# Interface mutations in a nanobody directed at a DUF6984 protein

A loop glutamine was the most distinctive residue of the target site, hydrogen bonded to all three complementarity-determining regions (CDRs) of the starting binder, a 122-residue nanobody. The target was a DUF6984 domain-containing protein from Paraburkholderia, and its site also included strands bearing leucines and acidic residues. All structures and outcomes here were computed rather than measured, and real binding may differ.

Target sequence: MDRELTDCEKSFIREVAARLDPEDGARLTHDLANAHAEPMLDDGSLILFHIDGYQRPQERGQHTYPYEGTLKDADGAVVDVLLLADPADRLFQLEFLRWGDGPLKKPDWTTLKIVHISDRGKF

Starting binder sequence: EVQLVESGGGLVQPGGSLRLSCAASGFTFSNYFMSWVRQAPGKGLEWIGRIDNGGNARYNPSLKSLVTISRDNSKNTLYLQMNSLRAEDTATYYCARAEGGFTRHVGLFDIWGQGTTVTVSS

This is the structural model for those sequences.
Amino acid sequence: MDRELTDCEKSFIREVAARLDPEDGARLTHDLANAHAEPMLDDGSLILFHIDGYQRPQERGQHTYPYEGTLKDADGAVVDVLLLADPADRLFQLEFLRWGDGPLKKPDWTTLKIVHISDRGKF
Amino acid sequence: EVQLVESGGGLVQPGGSLRLSCAASGFTFSNYFMSWVRQAPGKGLEWIGRIDNGGNARYNPSLKSLVTISRDNSKNTLYLQMNSLRAEDTATYYCARAEGGFTRHVGLFDIWGQGTTVTVSS
């Protein structure tokens, strides 16, 4: 069941868009304005976006935007916040990768820090 | 036809090392995140880790000191290097392609290999 994006989700995506090259940022801002969210898992750790008027390519796949977030879950566990694009560079998914036991609890967005993926290293 | 084929399993002594390969065909390998998953006898599926298109890997914290995931997009091949193997690492090892982004729920993997068996025994 689709829902509207939360203010925190919108704010994060806007922060990523602001850091991109102008054309890429404008495309992401446009996609955000036309997006609806479908939670794919009960714990909210994977969200698929649907963009009004856009049909995704038949060949599936994904890649990250070059900026990602890190934050703390309700119990203090580190969570990586990954924004993903489809093969046509359109807004695709938001993923919360929790570094702790059990499912995602409740991300504390006040602890969010945004970093460039090259600062995490290629290894 | 979309296929993933694992190889490199076998018998290894405790403390040993093993490198598994996963050959991909029938799809644009470089467009996908790829994962390794394992299943010990009588146990459920356990996610080992994921590697993105550009070769950046993320690991199950309980395993990250023991494993390294890499890929060679020019050869459509995914690799799993395992070191300091223990009896509890005995399992069938699978490579898998995600339909979407990664989650801790392996049920979102749309293409699986047949698996390759690793036995760690003295």

Residues were numbered sequentially along each chain, with no antibody scheme, making the target's glutamine Gln62. Each variant was made from and compared with the template, the best design up to that point.

## Y32V

Y32V replaced the binder's Tyr32 in CDR1, which lay against the target's Arg60 and Gly61 and hydrogen bonded to the Arg60 backbone. Carrying Y32V, the binder was predicted to bind far worse than the template, which was kept. No reliable pose emerged, so new contacts could not be assigned. A short, branched valine probably could not cover the loop as a flat ring did.

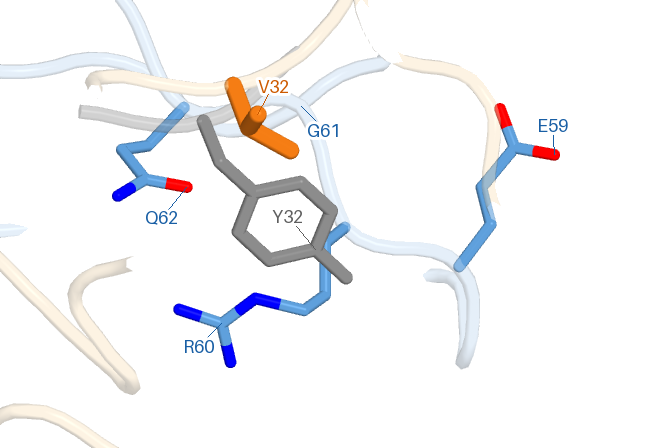
Y32V beside target residues Glu59 to Gln62, with the old side chain in gray, the new in orange and the target's residues in blue. Only one of the repeated predictions is pictured each time, with dashes for its possible hydrogen bonds; the text follows the consensus of the predictions, so the two can differ.

## A98L

A98L enlarged the binder's Ala98 in CDR3, which only grazed the target's Gln62. In this variant, the modelled bond with the target was weaker than in the template, and alanine stayed. The complex could not be placed with confidence, but leucine may have crowded Gln62 or disturbed the base of CDR3.

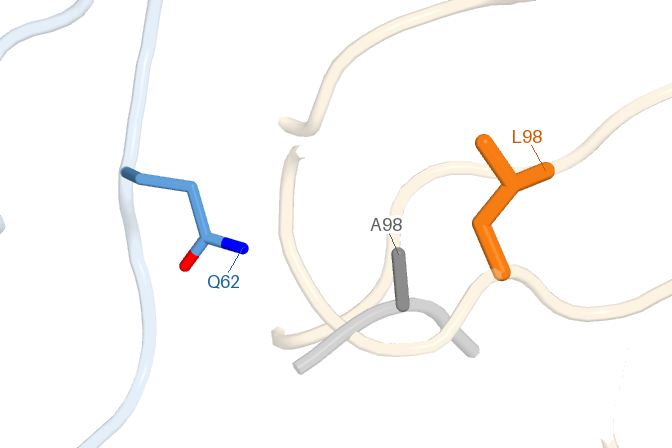
A98L beside the target's Gln62.

## Y32K

Y32K put lysine in place of the binder's Tyr32, the ring resting on the target's Arg60 and Gly61. The change was expected to loosen the binder's hold greatly, and the template stood. The pose was uncertain. Since neither a small hydrophobic residue nor a long cationic one substituted for tyrosine, the ring itself probably mattered; lysine may also have been repelled by Arg60.

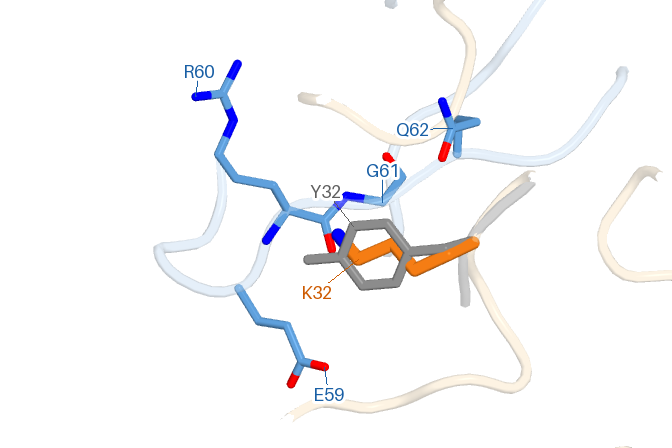
Y32K laid onto the template's pose, with target residues Glu59 to Gln62.

## N56R/R104Y

N56R/R104Y altered the binder's Asn56 in CDR2, which brushed the target's Gly121, and its Arg104 in CDR3, which scarcely reached the target's Arg98 and Gly100. Predicted binding afterwards was on par with that of the template, and neither mutation was adopted.

Arg56 formed a salt bridge with the target's Glu68 and lay against Ile117 and Gly121, while Tyr104 hydrogen bonded to the target's Asp43 and Ser45. These contacts may only have repaid the cost of removing water from polar groups, or the mutations may have offset each other.

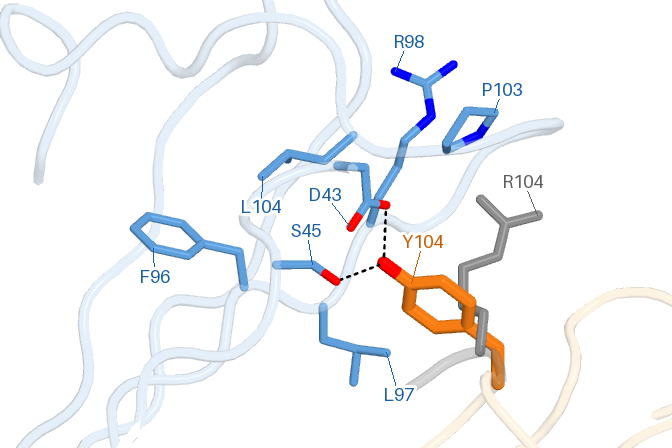
R104Y among target residues including Asp43, Ser45, Leu97 and Arg98.

## T103F

T103F introduced a ring at the binder's Thr103, a CDR3 residue resting on the target's Leu41. With this mutation, the binder was computed to bind much worse than the template, so threonine remained. There was no trustworthy pose to inspect. Although phenylalanine generally suits leucine neighbours, it may have been too bulky here, and it lacked threonine's hydroxyl.

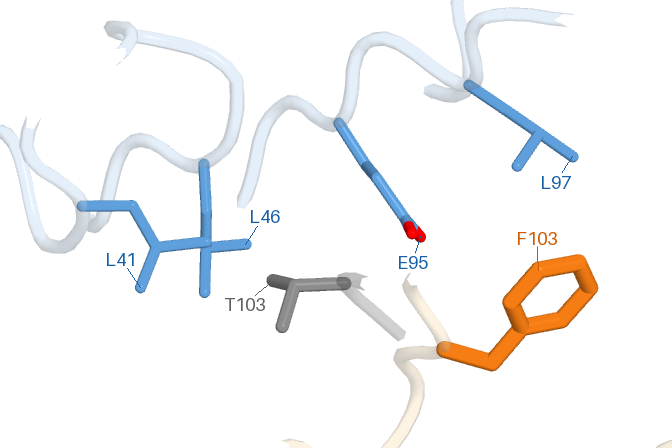
T103F with the target's Leu41, Leu46, Glu95 and Leu97.

## N56Y

N56Y exchanged the binder's Asn56, in marginal contact with the target's Gly121, for tyrosine. In the N56Y variant, the predicted bond with the target was far stronger, and this design became the template.

Tyr56 lay against the target's Arg120, and the binder's Asp52 gained a salt bridge to the same arginine, although its Arg58 left the target's Leu97. Aromatic rings pair well with the flat, positive end of arginine, so the tyrosine plausibly held Arg120 where the aspartate could reach it.

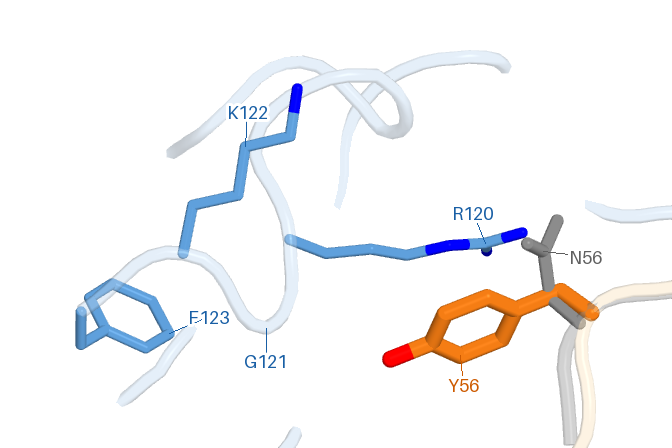
N56Y with the target's Arg120, Gly121, Lys122 and Phe123.

## Y56D

Y56D substituted aspartate for the binder's Tyr56, the ring against the target's Arg120. The computed effect was a far looser hold, and tyrosine was retained. Asp56 made no lasting contact, and the salt bridge from the binder's Asp52 to Arg120 also disappeared. An opposite charge on a short side chain was apparently no substitute for a broad packing surface.

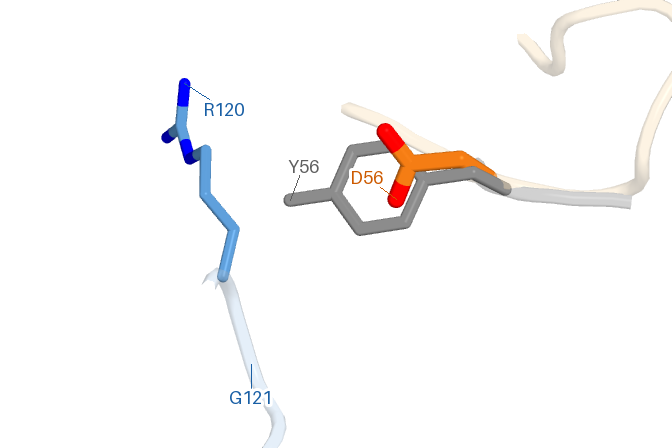
Y56D beside the target's Arg120 and Gly121.

## D52E/Y56F

D52E/Y56F lengthened the binder's Asp52 and removed the hydroxyl from its Tyr56, both CDR2 partners of the target's Arg120. Modelled binding after these mutations was better than that of the template, and both were carried forward.

Glu52 kept the salt bridge, despite lying near the target's like-charged Glu68, and Phe56 kept the packing. The binder's Tyr32 lost its contacts with the target's Arg60. The hydroxyl at position 56 seemed dispensable, but the contacts did not explain the gain, and this variant alone could not assign it to either mutation.

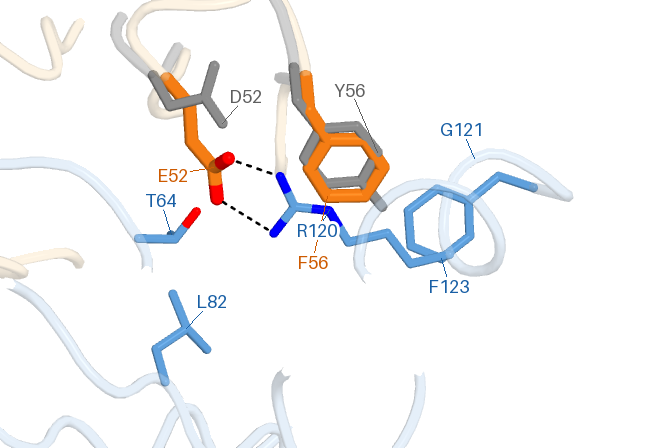
D52E/Y56F with the target's Thr64, Leu82, Arg120, Gly121 and Phe123.

## F102A

F102A trimmed the binder's Phe102 in CDR3, which sat against the target's Leu46. Carrying F102A, the binder was predicted to bind better than the template and took its place.

Ala102 only skimmed the target's Leu46 and Glu95. However, the binder's Thr103 gained a hydrogen bond to Glu95, and its Arg104 settled on the target's Trp99. Removing the ring probably let CDR3 seat differently, trading a hydrophobic contact for a better fit of neighbouring residues.

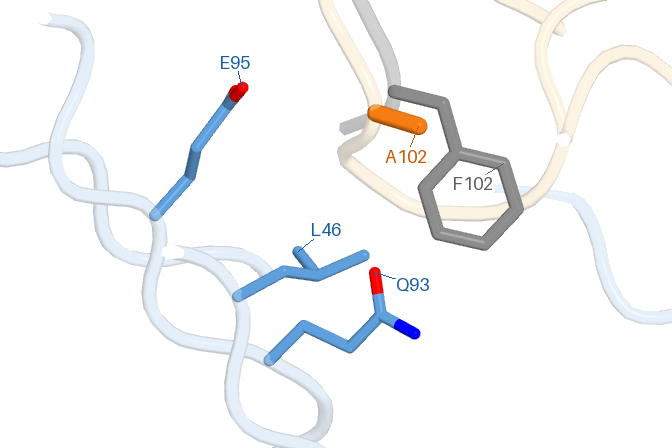
F102A with the target's Leu46, Gln93 and Glu95.

## F56L/T103V

F56L/T103V changed the binder's Phe56, which lay on the target's Arg120, and its Thr103, which touched the target's Leu97 and hydrogen bonded to Glu95 through both backbone and side chain. In this variant, the bond with the target was expected to be far weaker, and the template was unchanged.

Leu56 still met Arg120, and Val103 kept the backbone bond and the packing, but the hydroxyl's bond to Glu95 was gone. The binder's Arg104 also left the target's Leu97 and Trp99. Loss of the ring, the hydroxyl or both could have been responsible.

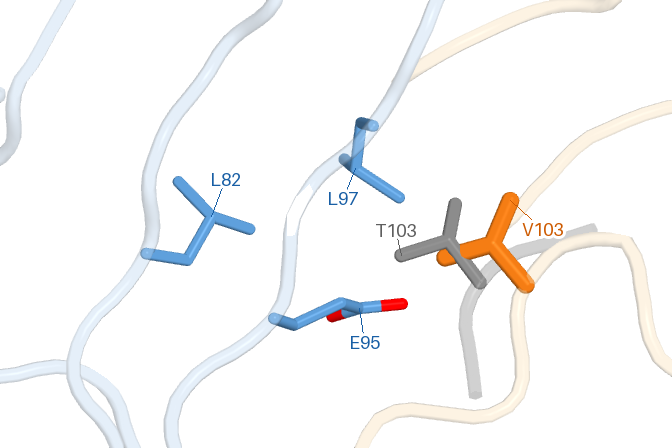
T103V with the target's Leu82, Glu95 and Leu97.

## F56N

F56N returned the binder's Phe56, packed against the target's Arg120, to the starting asparagine. This loosened the predicted hold, so phenylalanine stayed. Asn56 hardly reached Arg120, the binder's Arg58 exchanged packing on the target's Trp99 for Arg120, and its Tyr32 lost contact with the target's Glu59. The result again suggested that a ring suited this arginine better than a small polar group.

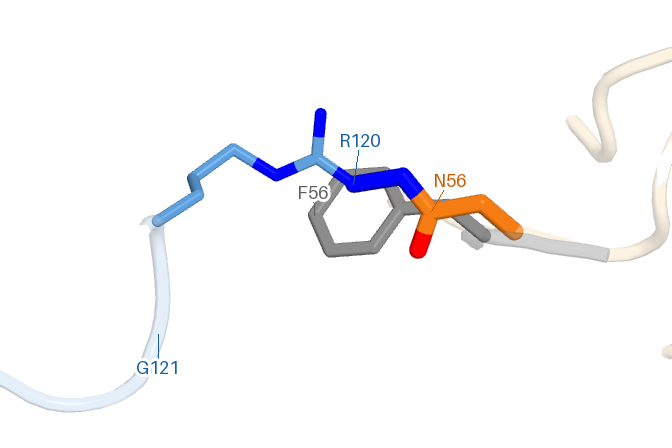
F56N beside the target's Arg120 and Gly121.

## E52Y/G101Y

E52Y/G101Y placed tyrosines at the binder's Glu52, salt bridged to the target's Arg120, and its Gly101 in CDR3, whose backbone hydrogen bonded to the target's Gln93. Computed binding afterwards was far worse than that of the template, and the pair was set aside.

Tyr52 lay on the target's Thr64 and Leu82, without the salt bridge. Tyr101 met the target's Met40 and Leu46, and its backbone bonded to Gln62 instead. The binder's Thr28 and Tyr32 lost contacts with the target's Glu59. The added packing presumably could not make up for the lost charge pair, the rearranged loops or both.

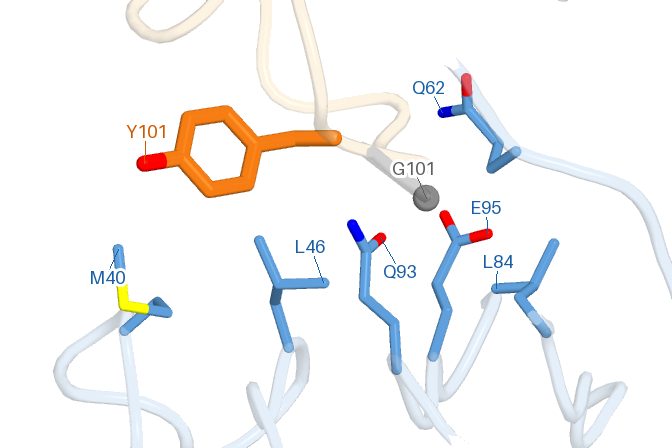
G101Y among target residues including Met40, Leu46, Gln62 and Gln93.

## E52D

E52D shortened the binder's Glu52, which paired with the target's Arg120 close to Glu68. With E52D, the binder was modelled to bind like the template, which kept glutamate. Asp52 preserved the salt bridge without the close approach to Glu68. Charge thus appeared to matter more than length, hinting that the earlier gain from D52E/Y56F owed more to phenylalanine, although CDR3 had since changed.

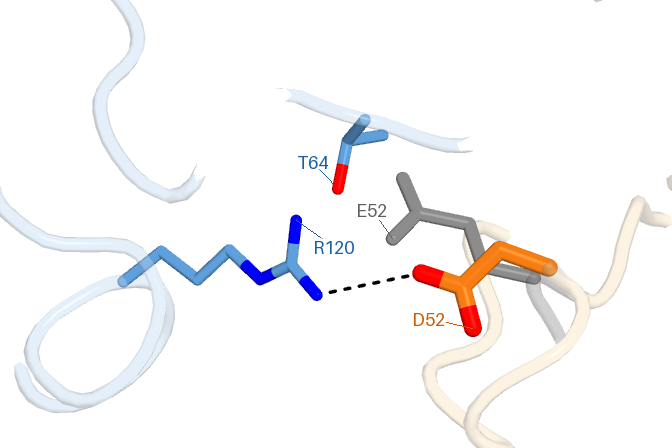
E52D with the target's Thr64 and Arg120.

## E52G

E52G removed the side chain of the binder's Glu52, the acidic partner of the target's Arg120. In the E52G variant, the computed bond with the target was weaker than in the template, and the mutation was dropped. Gly52 had no persistent contact, and among other losses the binder's Phe56 came off Arg120. Acid and ring therefore seemed to support each other in holding the arginine.

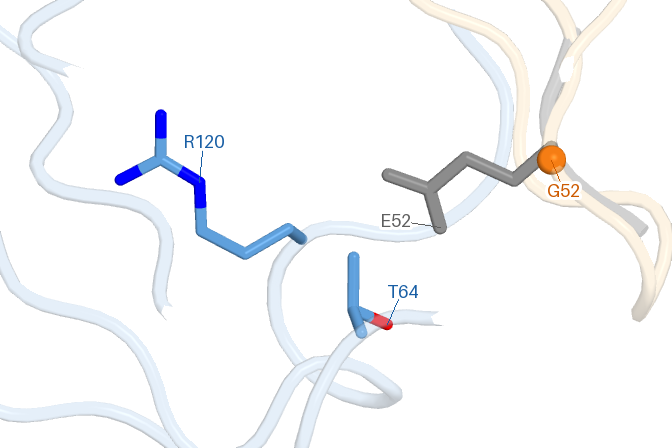
E52G with the target's Thr64 and Arg120.

## F33W/L108G

F33W/L108G enlarged the binder's Phe33 in CDR1 and removed the side chain of its Leu108 in CDR3. Phe33 had lain against the target's Gln62, His63 and Leu84, with a backbone bond to Gln62, and Leu108 against the target's Leu41. The expected effect was a much looser hold, and the template was kept.

Trp33 still touched Gln62 and Leu84, while Gly108 made no stable contact. The whole binder shifted, and its Thr28 and Asn31 lost their hydrogen bonds to the target's Glu59 and Gln62, respectively. An oversized ring or the missing leucine contact could each have displaced it.

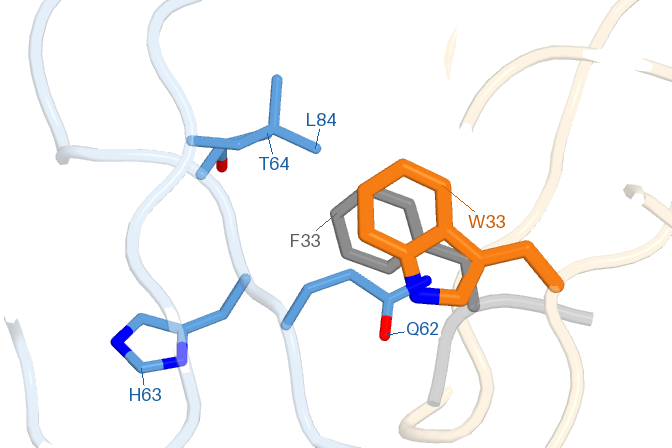
F33W with the target's Gln62, His63, Thr64 and Leu84.

## N31S/G101S

N31S/G101S put serines at the binder's Asn31 in CDR1 and Gly101 in CDR3, whose backbones hydrogen bonded to the target's Gln62 and Gln93, respectively. Predicted binding after these mutations was far worse than that of the template, and neither was retained.

Ser31 preserved its backbone bond, whereas Ser101 gave up Gln93 for a hydrogen bond and packing with the target's Glu95. The binder's Glu52 lost its salt bridge, and its Arg104 left the target's Leu97 and Trp99. CDR3 may have needed glycine's small size or backbone freedom, although position 101 was never mutated alone.

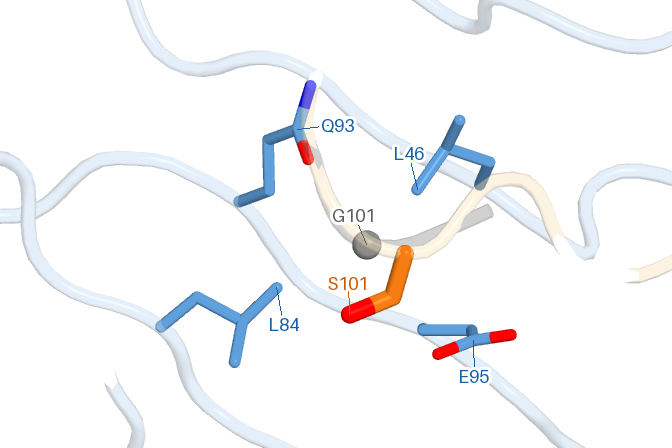
G101S with the target's Leu46, Leu84, Gln93 and Glu95.

## D52E/N56F/F102A

The best design of the series carried D52E/N56F/F102A relative to the start. It was predicted to bind far better than the starting binder, with a confidently modelled interface.

Final binder sequence: EVQLVESGGGLVQPGGSLRLSCAASGFTFSNYFMSWVRQAPGKGLEWIGRIENGGFARYNPSLKSLVTISRDNSKNTLYLQMNSLRAEDTATYYCARAEGGATRHVGLFDIWGQGTTVTVSS

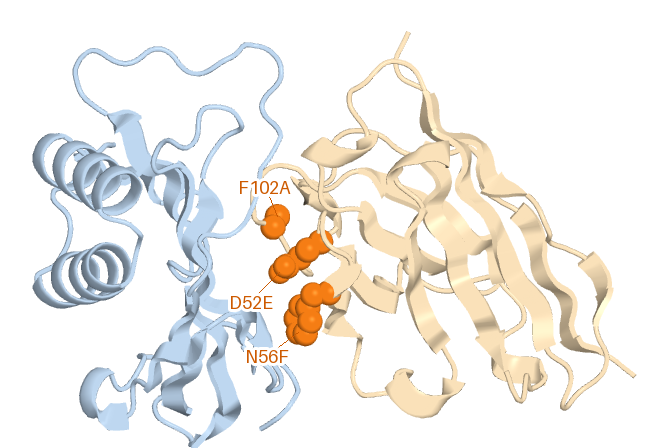
The whole final complex, with the target in pale blue, the binder in pale orange and the side chains of D52E/N56F/F102A as orange spheres.

In CDR2, the predictions favored an aromatic ring at binder position 56 and an acid of either length at 52, both engaging the target's Arg120. In CDR1, they favored keeping Tyr32 against the target loop leading to Gln62, alongside Phe33. In CDR3, they favored a compact stretch of Gly101, Ala102 and Thr103, with the threonine hydroxyl reaching the target's Glu95. The final interface also included salt bridges from the binder's Arg58 to the target's Glu68 and Asp80, and packing of its His105 and Leu108 on the target's Leu41, though these positions were not tested individually.

The predictions disfavored losing the ring at binder position 32 or 56, removing the acid at 52, and adding bulk at 98 or 103. Side chains at 101, tryptophan at 33, valine at 103 and glycine at 108 were also suspect, but only on the evidence of paired mutations. Overall, the favored side chains were those that appeared to fit while leaving their neighbours free to engage the target.